The target is a bacterial cytotoxin, or possibly one domain of it, and the binder is an antibody Fv.

Target sequence: MHSLHPDLKQLIKSAIRAIAADPECGGPLQRALDGLRKYRVRRFRIVYAVHQKTRVIRLMAVGHRRSVYEELTEQIRRKPRG

Starting design: VH: EVQLVQSGAEVKKPGESLRISCKGSGYFSNDDYDEWVRQMPGKGLEWMGDIQLSSSLTNYSPSFQGHVTISADKSISTAYLQWSSLKASDTAMYYCARDDDNGDGAMDYWGQGTLVTVSS VL: DIVMTQTPLSLPVTPGEPASISCKSSQSLLDEDYGDNELTWYLQKPGQSPQLLIYWASKRASGVPDRFSGSGSGTDFTLKISRVEAEDVGVYYCQNDFFLPLTFGQGTKLEIK

The two are predicted to dock like this:
């Protein structure tokens, strides 16, 4: 839908590597997104989950801080059963 | 409350090395960016580069690439700006800045500035 | 690099009068994917560090009086002060906050006359 600017794509790629090396480097989210974390890339956010036992990182969303949390919250609430 | 406290003024000679610091006081997130801005005497603001404390990833303005090194120690919420060999043209005020967590990349918090004087 | 051009560079104003500062960017600062303009305004009062005034072209930072307003889109932006007060003296900078390297305008020195 929205494409990332080329410079931003490189920054996102580097941020994903940083998250993989240290899953706790981002900040925790609350309320509807409790249990998820965010990592800042300028005005954008990477929202991710850390599986506690395996430490596997699951990317949940990448988007502008202005809208990414609301959009992800709506996606989670609209999820089909299970 | 977030405050940025910079190291004190420096008087140096050409060819000397220097590292100045910018420490976040109070709570801040490790994924914050620290921005460095130069202001030459009587001149405007120039963005030098930045670093994200959590990742140590840096971006440099082409005008400063290779002339300064930006680094950080996230365990003490501190960013650094460093020269290996100062020039007289490095005489300036140096500011650090960071955005609010609720900001959009804007520099909400500014340090008090570090005056660097390089003269023979 | 995005060049930011401010006019005027010097702006003498009588207290109580309005003031207007223009900022033009060499490329669009409108993020069409997200609908915001990544243009920021700062004020540097005499002897002080810069302080944030306006972000996203038009949003006032916390604590900024509502006599300050920002407008514009794309490449043309304006900062307005509806009634200048003595405390408003200083140098006003616009900034490209969209593309690296981040770049500032030359500054507009507002003085009371």
């Amino acid at each position: 839908m929205h494409s990332l600017h080329p410079d931003l794509k490189q920054l996102i790629k580097s941020a994903i590597r940083a998250i993989a090396a240290d899953p706790e480097c981002g900040g925790p989210l609350q309320r509807a997104l409790d249990g998820l974390r965010k990592y800042r890339v300028r005005r954008f956010r990477i929202v991710y989950a850390v599986h506690q036992k395996t430490r596997v990182i699951r990317l949940m969303a990448v988007g502008h801080r202005r809208s990414v949390y609301e959009e992800l919250t709506e996606q989670i609430r609209r999820k089909p059963r299970g | 409350e977030v405050q940025l406290v910079q190291s004190g003024a420096e008087v140096k000679k050409p060819g000397e090395s220097l590292r100045i610091s910018c420490k976040g006081s109070g709570y801040f997130s490790n994924d914050d960016y620290d921005e460095w801005v130069r202001q030459m005497p009587g001149k405007g603001l120039e963005w030098m580069g930045d670093i994200q404390l959590s990742s140590s990833l840096t971006n440099y303005s082409p005008s400063f690439q290779g002339h300064v090194t930006i680094s950080a120690d996230k365990s003490i919420s501190t960013a650094y700006l460093q020269w290996s060999s100062l020039k007289a043209s490095d005489t300036a005020m140096y500011y650090c800045a960071r955005d609010d967590d609720n900001g959009d990349g804007a520099m909400d918090y500014w340090g008090q500035g570090t005056l660097v004087t390089v003269s023979s | 690099d995005i060049v930011m051009t401010q006019t005027p560079l010097s702006l003498p104003v009588t207290p109580g009068e309005p003031a207007s500062i223009s900022c033009k960017s060499s490329q669009s600062l409108l993020d069409e994917d997200y609908g915001d303009n990544e243009l920021t305004w700062y004020l540097q009062k005499p002897g002080q560090s810069p302080q944030l005034l306006i972000y996203w072209a038009s949003k006032r930072a916390s604590g900024v009086p509502d006599r300050f307003s920002g407008s514009g889109s794309g490449t043309d932006f304006t900062l307005k002060i509806s009634r200048v007060e003595a405390e408003d003296v200083g140098v006003y900078y616009c900034q490209n906050d969209f593309f690296l390297p981040l770049t500032f305008g030359q500054g507009t020195k507002l003085e009371i006359k």

The site spans target helices around L11, strands around Y39 to R45, and loops including C25 and R65 to S67. Numbering runs sequentially along each chain, without an antibody scheme. Antibody residues are marked heavy-chain or light-chain, and the rest are the target's.

Every structure and binding outcome here is computed, not measured. Each round mutates the incumbent, the best design so far. At first that is the starting design, which the model cannot place reliably on the target.

## Round 1: Glycine in CDR-H1

Without a reliable pose, heavy-chain S29 has no known partner. What does S29G do?

Prediction: Computed binding is about the same, and the mutation is dropped. The pose remains uncertain, leaving no contacts to interpret.

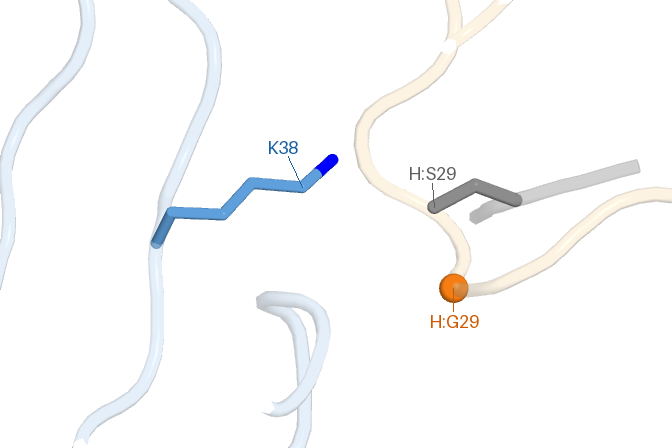
Heavy-chain S29G near target K38, with the old side chain in gray, the new in orange and the target in blue. Throughout, dashed lines are the polar contacts of just the one model drawn; the text follows the consensus of the predictions, so the two can differ.

## Round 2: Polar swaps on both chains

What about heavy-chain S54N with light-chain D33S/Y34D, all at positions whose contacts are unknown?

Prediction: This is a poorer predicted binder, so the starting design stays. There is still no dependable pose, and no single mutation can be blamed.

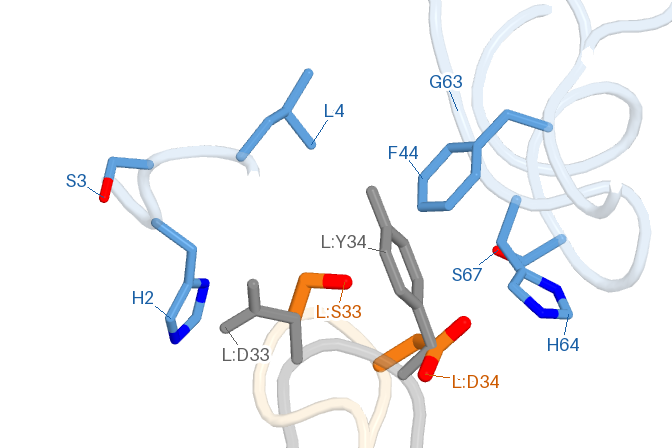
Light-chain D33S/Y34D, with target residues including F44, H64 and S67.

## Round 3: Tryptophan in CDR-H2

Heavy-chain S54 has no established contacts. Does the much bulkier S54W make a difference?

Prediction: Hardly any, by the model, and the incumbent holds. The antibody still has no settled position on the target.

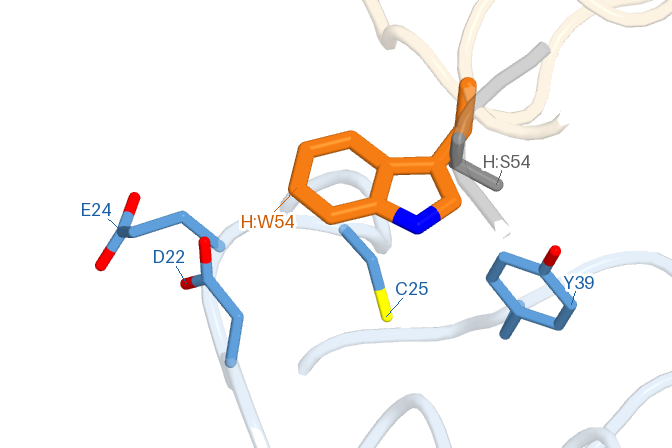
Heavy-chain S54W with target D22, E24, C25 and Y39.

## Round 4: Threonine in CDR-L3

Light-chain D97 likewise has no assignable partner. What happens when D97T removes its charge?

Prediction: Computed binding goes up sharply, and this becomes the incumbent. The model now places the antibody with confidence, yet light-chain T97 makes no consistent target contact. The effect is probably indirect: a neutral residue near the base of CDR-L3 may help the loop take a suitable shape.

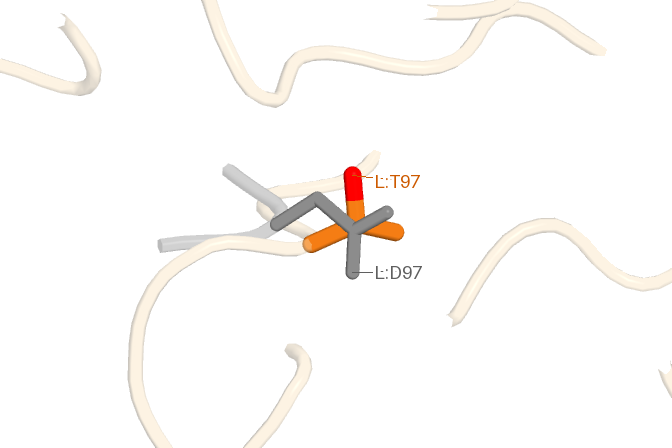
Light-chain D97T, with no target residue near enough to draw.

## Round 5: Mutations across three loops

Heavy-chain D101 forms salt bridges with K38 and R40, light-chain D36 pairs with and rests against R66, and light-chain L100 leans on L11. How does heavy-chain D101E fare with light-chain D36F/L100G?

Prediction: The set is strongly disfavored by the calculation and is discarded. Heavy-chain E101 keeps its bridges and adds R45. Light-chain F36 lies against H64 and R66 without a charge pair, and light-chain G100 loses L11. Heavy-chain S55 also lets go of Y39. The lost charge pair and hydrophobic contact are plausible causes, but their effects cannot be separated here.

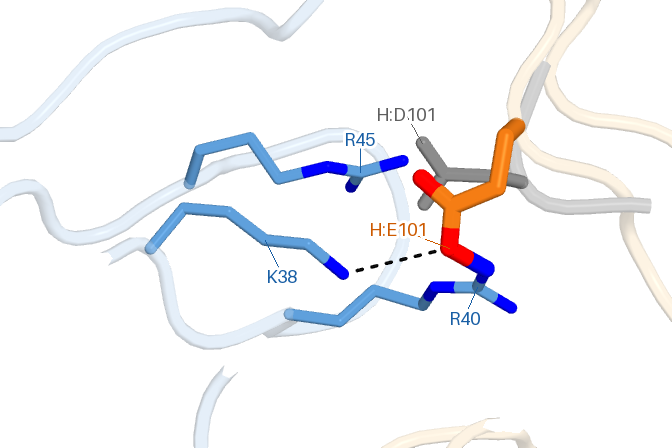
Heavy-chain D101E with target K38, R40 and R45.

## Round 6: Alanine in CDR-L3

Light-chain L102 only grazes R42. What follows from trimming it with L102A?

Prediction: The design is far less likely to bind, by the model, so leucine stays. Alanine has no lasting target contact, and light-chain Y34 loses its hydrogen bond to S67. The leucine's direct contact seems too slight to explain this, so it may support the surrounding loops.

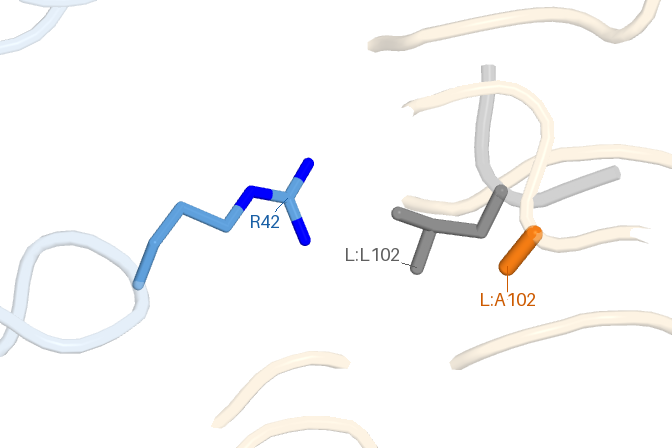
Light-chain L102A beside target R42.

## Round 7: Tyrosine at light-chain 38

Light-chain E38 makes a salt bridge with R65. How does E38Y compare?

Prediction: Computed binding is essentially level, and the incumbent stands. The tyrosine hydrogen-bonds to R65 and sits against R43, which may offset the lost charge pair.

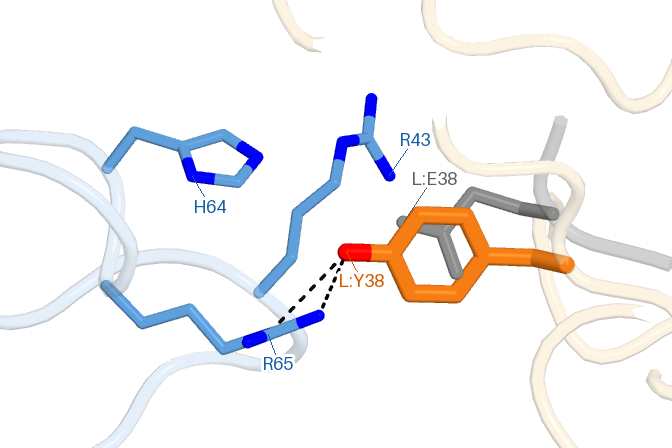
Light-chain E38Y with target R43, H64 and R65.

## Round 8: CDR-H3 and CDR-L1 together

Heavy-chain N102 brushes R65, light-chain Y34 contacts H64 and hydrogen-bonds to S67, and light-chain E38 pairs with R65. What comes of heavy-chain N102R with light-chain Y34S/E38Y?

Prediction: Computed binding goes down, and none is kept. Heavy-chain R102 only skims R65, light-chain S34 keeps H64 but loses S67, and light-chain Y38 meets R43 without bonding to R65. Either the lost bonds or the added positive charge near an arginine could contribute.

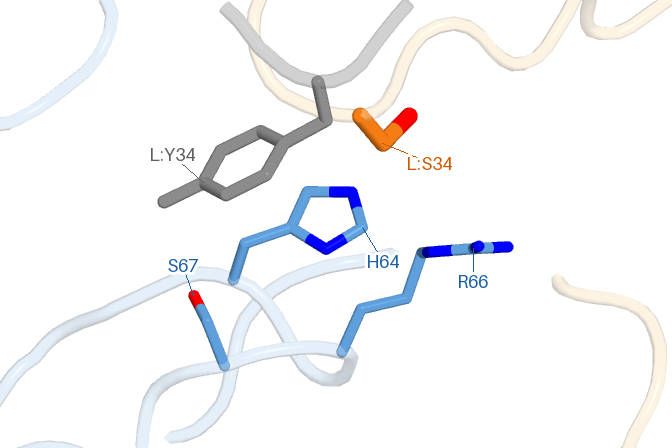
Light-chain Y34S with target H64, R66 and S67.

## Round 9: Asparagine in CDR-H3

Heavy-chain G105 has no regular contact with the target. What if G105N gives it a side chain?

Prediction: The design is about as likely to bind, by the model, and glycine remains. The asparagine gains a hydrogen bond to R42, perhaps balanced by the cost of fitting it into the loop.

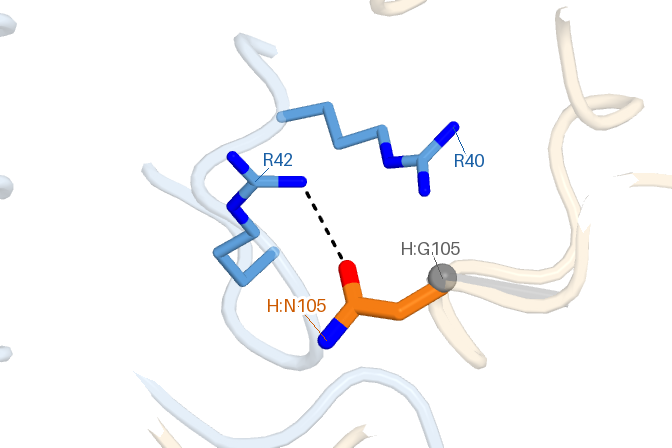
Heavy-chain G105N with target R40 and R42.

## Round 10: Serine at light-chain 34

Light-chain Y34 lies against H64 and bonds to S67. What does Y34S do alone?

Prediction: It makes a much poorer predicted binder and is rejected. Serine still touches H64, but the S67 hydrogen bond disappears. Both side chains carry a hydroxyl, so tyrosine's reach and broad ring are probably what matter.

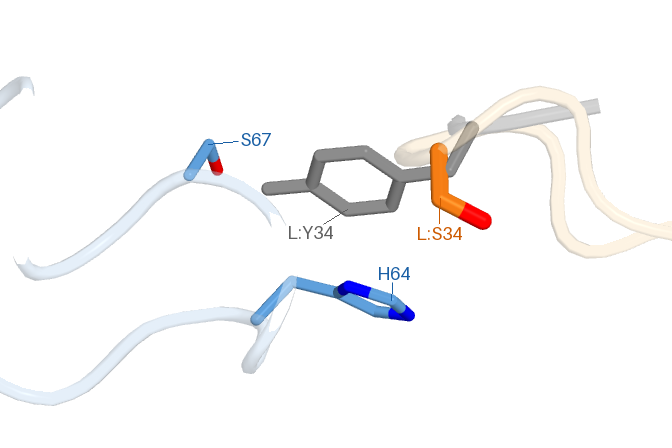
Light-chain Y34S with target H64 and S67.

## Round 11: Three aspartates

Heavy-chain D31 pairs with K38, contacts Y39 and R40, and hydrogen-bonds to the R40 backbone. Heavy-chain D100 just reaches R40, while light-chain D31 pairs with R43 and hydrogen-bonds to H64. What is the effect of heavy-chain D31S/D100T with light-chain D31E?

Prediction: The combination is favored by the calculation and becomes the incumbent. Heavy-chain S31 retains only its packing against R40, and heavy-chain T100 stays marginal. Light-chain E31 keeps the R43 bridge and lies along that arginine. Elsewhere, heavy-chain D104 settles against R65, light-chain E38 against R43, and light-chain F99 against D7. Closer packing may outweigh the lost polar contacts, though no individual mutation can take the credit.

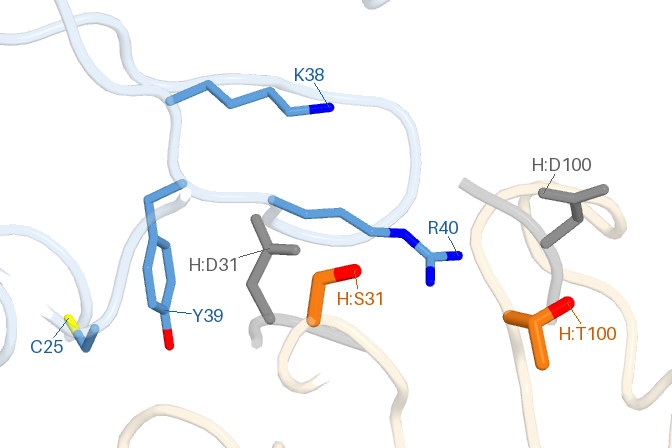
Heavy-chain D31S/D100T with target C25, K38, Y39 and R40.

## Round 12: Serine in CDR-H2

Heavy-chain N59 makes glancing contact with L11 and R42. Does N59S change things?

Prediction: Computed binding falls steeply, so asparagine stays. Serine hydrogen-bonds to R42, but heavy-chain E35 loses its salt bridge to that arginine. Packing of heavy-chain Y33 against R40 and heavy-chain S55 against Y39 also goes. New salt bridges to K38 and R40 apparently cannot make up for the disturbed network.

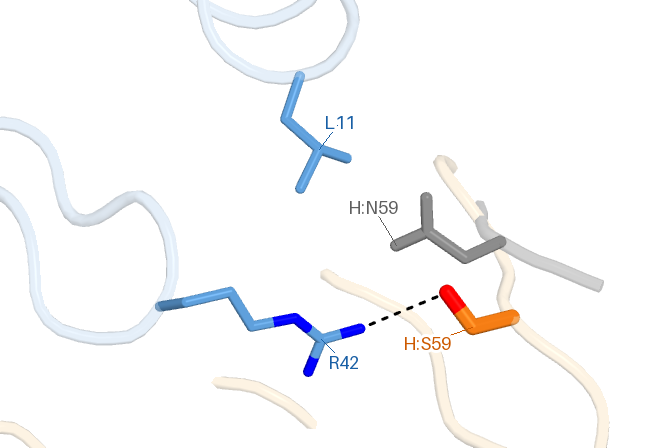
Heavy-chain N59S with target L11 and R42.

## Round 13: Revisiting heavy-chain 105

In the current incumbent, heavy-chain G105 lightly touches R40. How does G105N behave in this setting?

Prediction: It is heavily disfavored by the calculation and is dropped. The model can no longer place the antibody reliably. Since the same mutation is neutral in round 9, the round 11 changes may leave CDR-H3 less able to accommodate a side chain here.

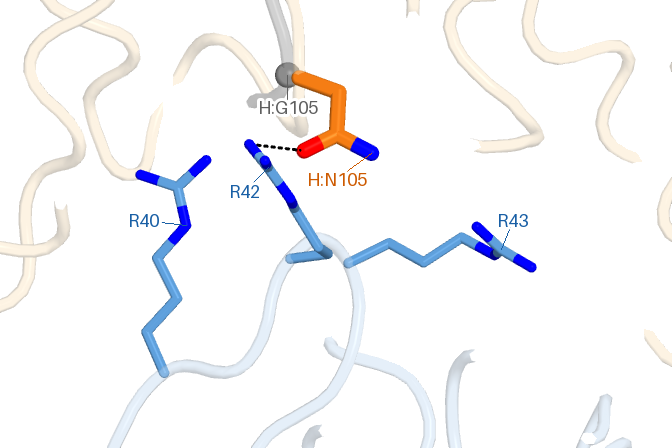
Heavy-chain G105N with target R40, R42 and R43.

## Round 14: Tyrosine at light-chain 36

Light-chain D36 forms a salt bridge with R66. What does D36Y bring?

Prediction: The result is a far poorer predicted binder, and the incumbent holds. Tyrosine rests against H64 and R66, but the charge pair is gone, as is the bridge from heavy-chain D101 to R40. This suggests that a ring cannot replace the acid here, consistent with the phenylalanine in round 5.

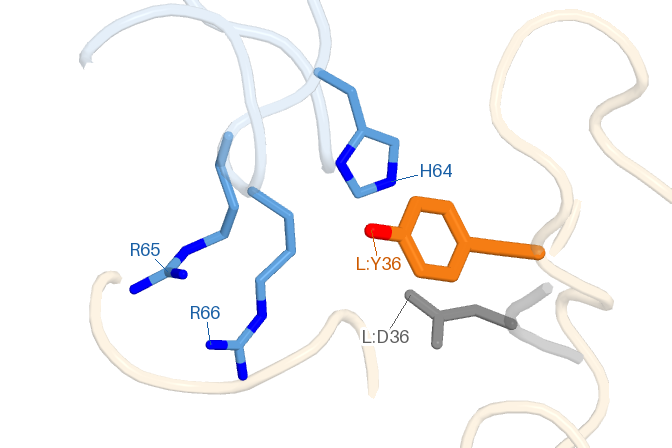
Light-chain D36Y with target H64, R65 and R66.

## Round 15: Asparagine at heavy-chain 54

Heavy-chain S54 now sits against C25. What does S54N do by itself?

Prediction: The design is more likely to bind, by the model, and becomes the incumbent. Asparagine hydrogen-bonds to the C25 backbone and contacts Y39. Its longer polar side chain may account for the gain, despite losses elsewhere that include the bridge from heavy-chain D104 to R45. In round 2, this mutation comes with others on an antibody with no settled pose, which may mask its value.

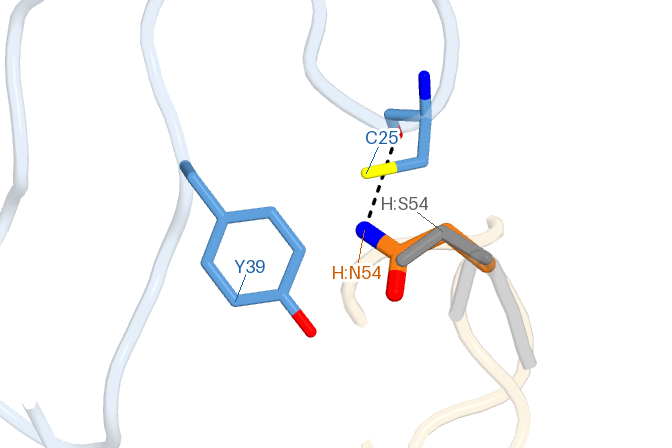
Heavy-chain S54N with target C25 and Y39.

## What the predictions favor

The best design overall carries heavy-chain D31S/S54N/D100T and light-chain D31E/D97T. It is a far better predicted binder than the start, with a confidently modelled interface.

Final design: VH: EVQLVQSGAEVKKPGESLRISCKGSGYFSNSDYDEWVRQMPGKGLEWMGDIQLNSSLTNYSPSFQGHVTISADKSISTAYLQWSSLKASDTAMYYCARDTDNGDGAMDYWGQGTLVTVSS VL: DIVMTQTPLSLPVTPGEPASISCKSSQSLLEEDYGDNELTWYLQKPGQSPQLLIYWASKRASGVPDRFSGSGSGTDFTLKISRVEAEDVGVYYCQNTFFLPLTFGQGTKLEIK

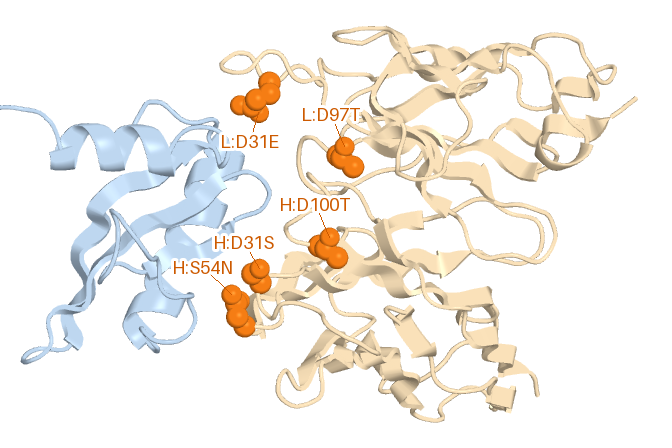
The final complex, with the target in pale blue, the antibody in pale orange and the mutated side chains as orange spheres.

The predictions favor acids placed to meet this site's arginines. Heavy-chain E35, D50 and D99 surround R42, and heavy-chain D99 and D101 engage R40, with the latter also reaching R45. Heavy-chain D104 pairs with R65, light-chain E31 with R43, and light-chain D36 with R66. Placement seems to count for more than total charge, since the final design has fewer acids than the start, and neutral threonine is strongly preferred to aspartate at light-chain 97.

Around those charges, the model favors tyrosine at light-chain 34 for H64 and S67, and asparagine at heavy-chain 54 for C25 and Y39. Heavy-chain Y33 and light-chain F98 lay rings against arginines, while hydrophobic heavy-chain L57 and light-chain F99 and L100 cover the helical patch.

The calculations argue against replacing light-chain D36 with a ring, shrinking light-chain Y34, or giving up heavy-chain G105 for asparagine once the round 11 mutations are present. They also disfavor shortening light-chain L102 or heavy-chain N59, which hardly meet the target but may hold their neighbors in place.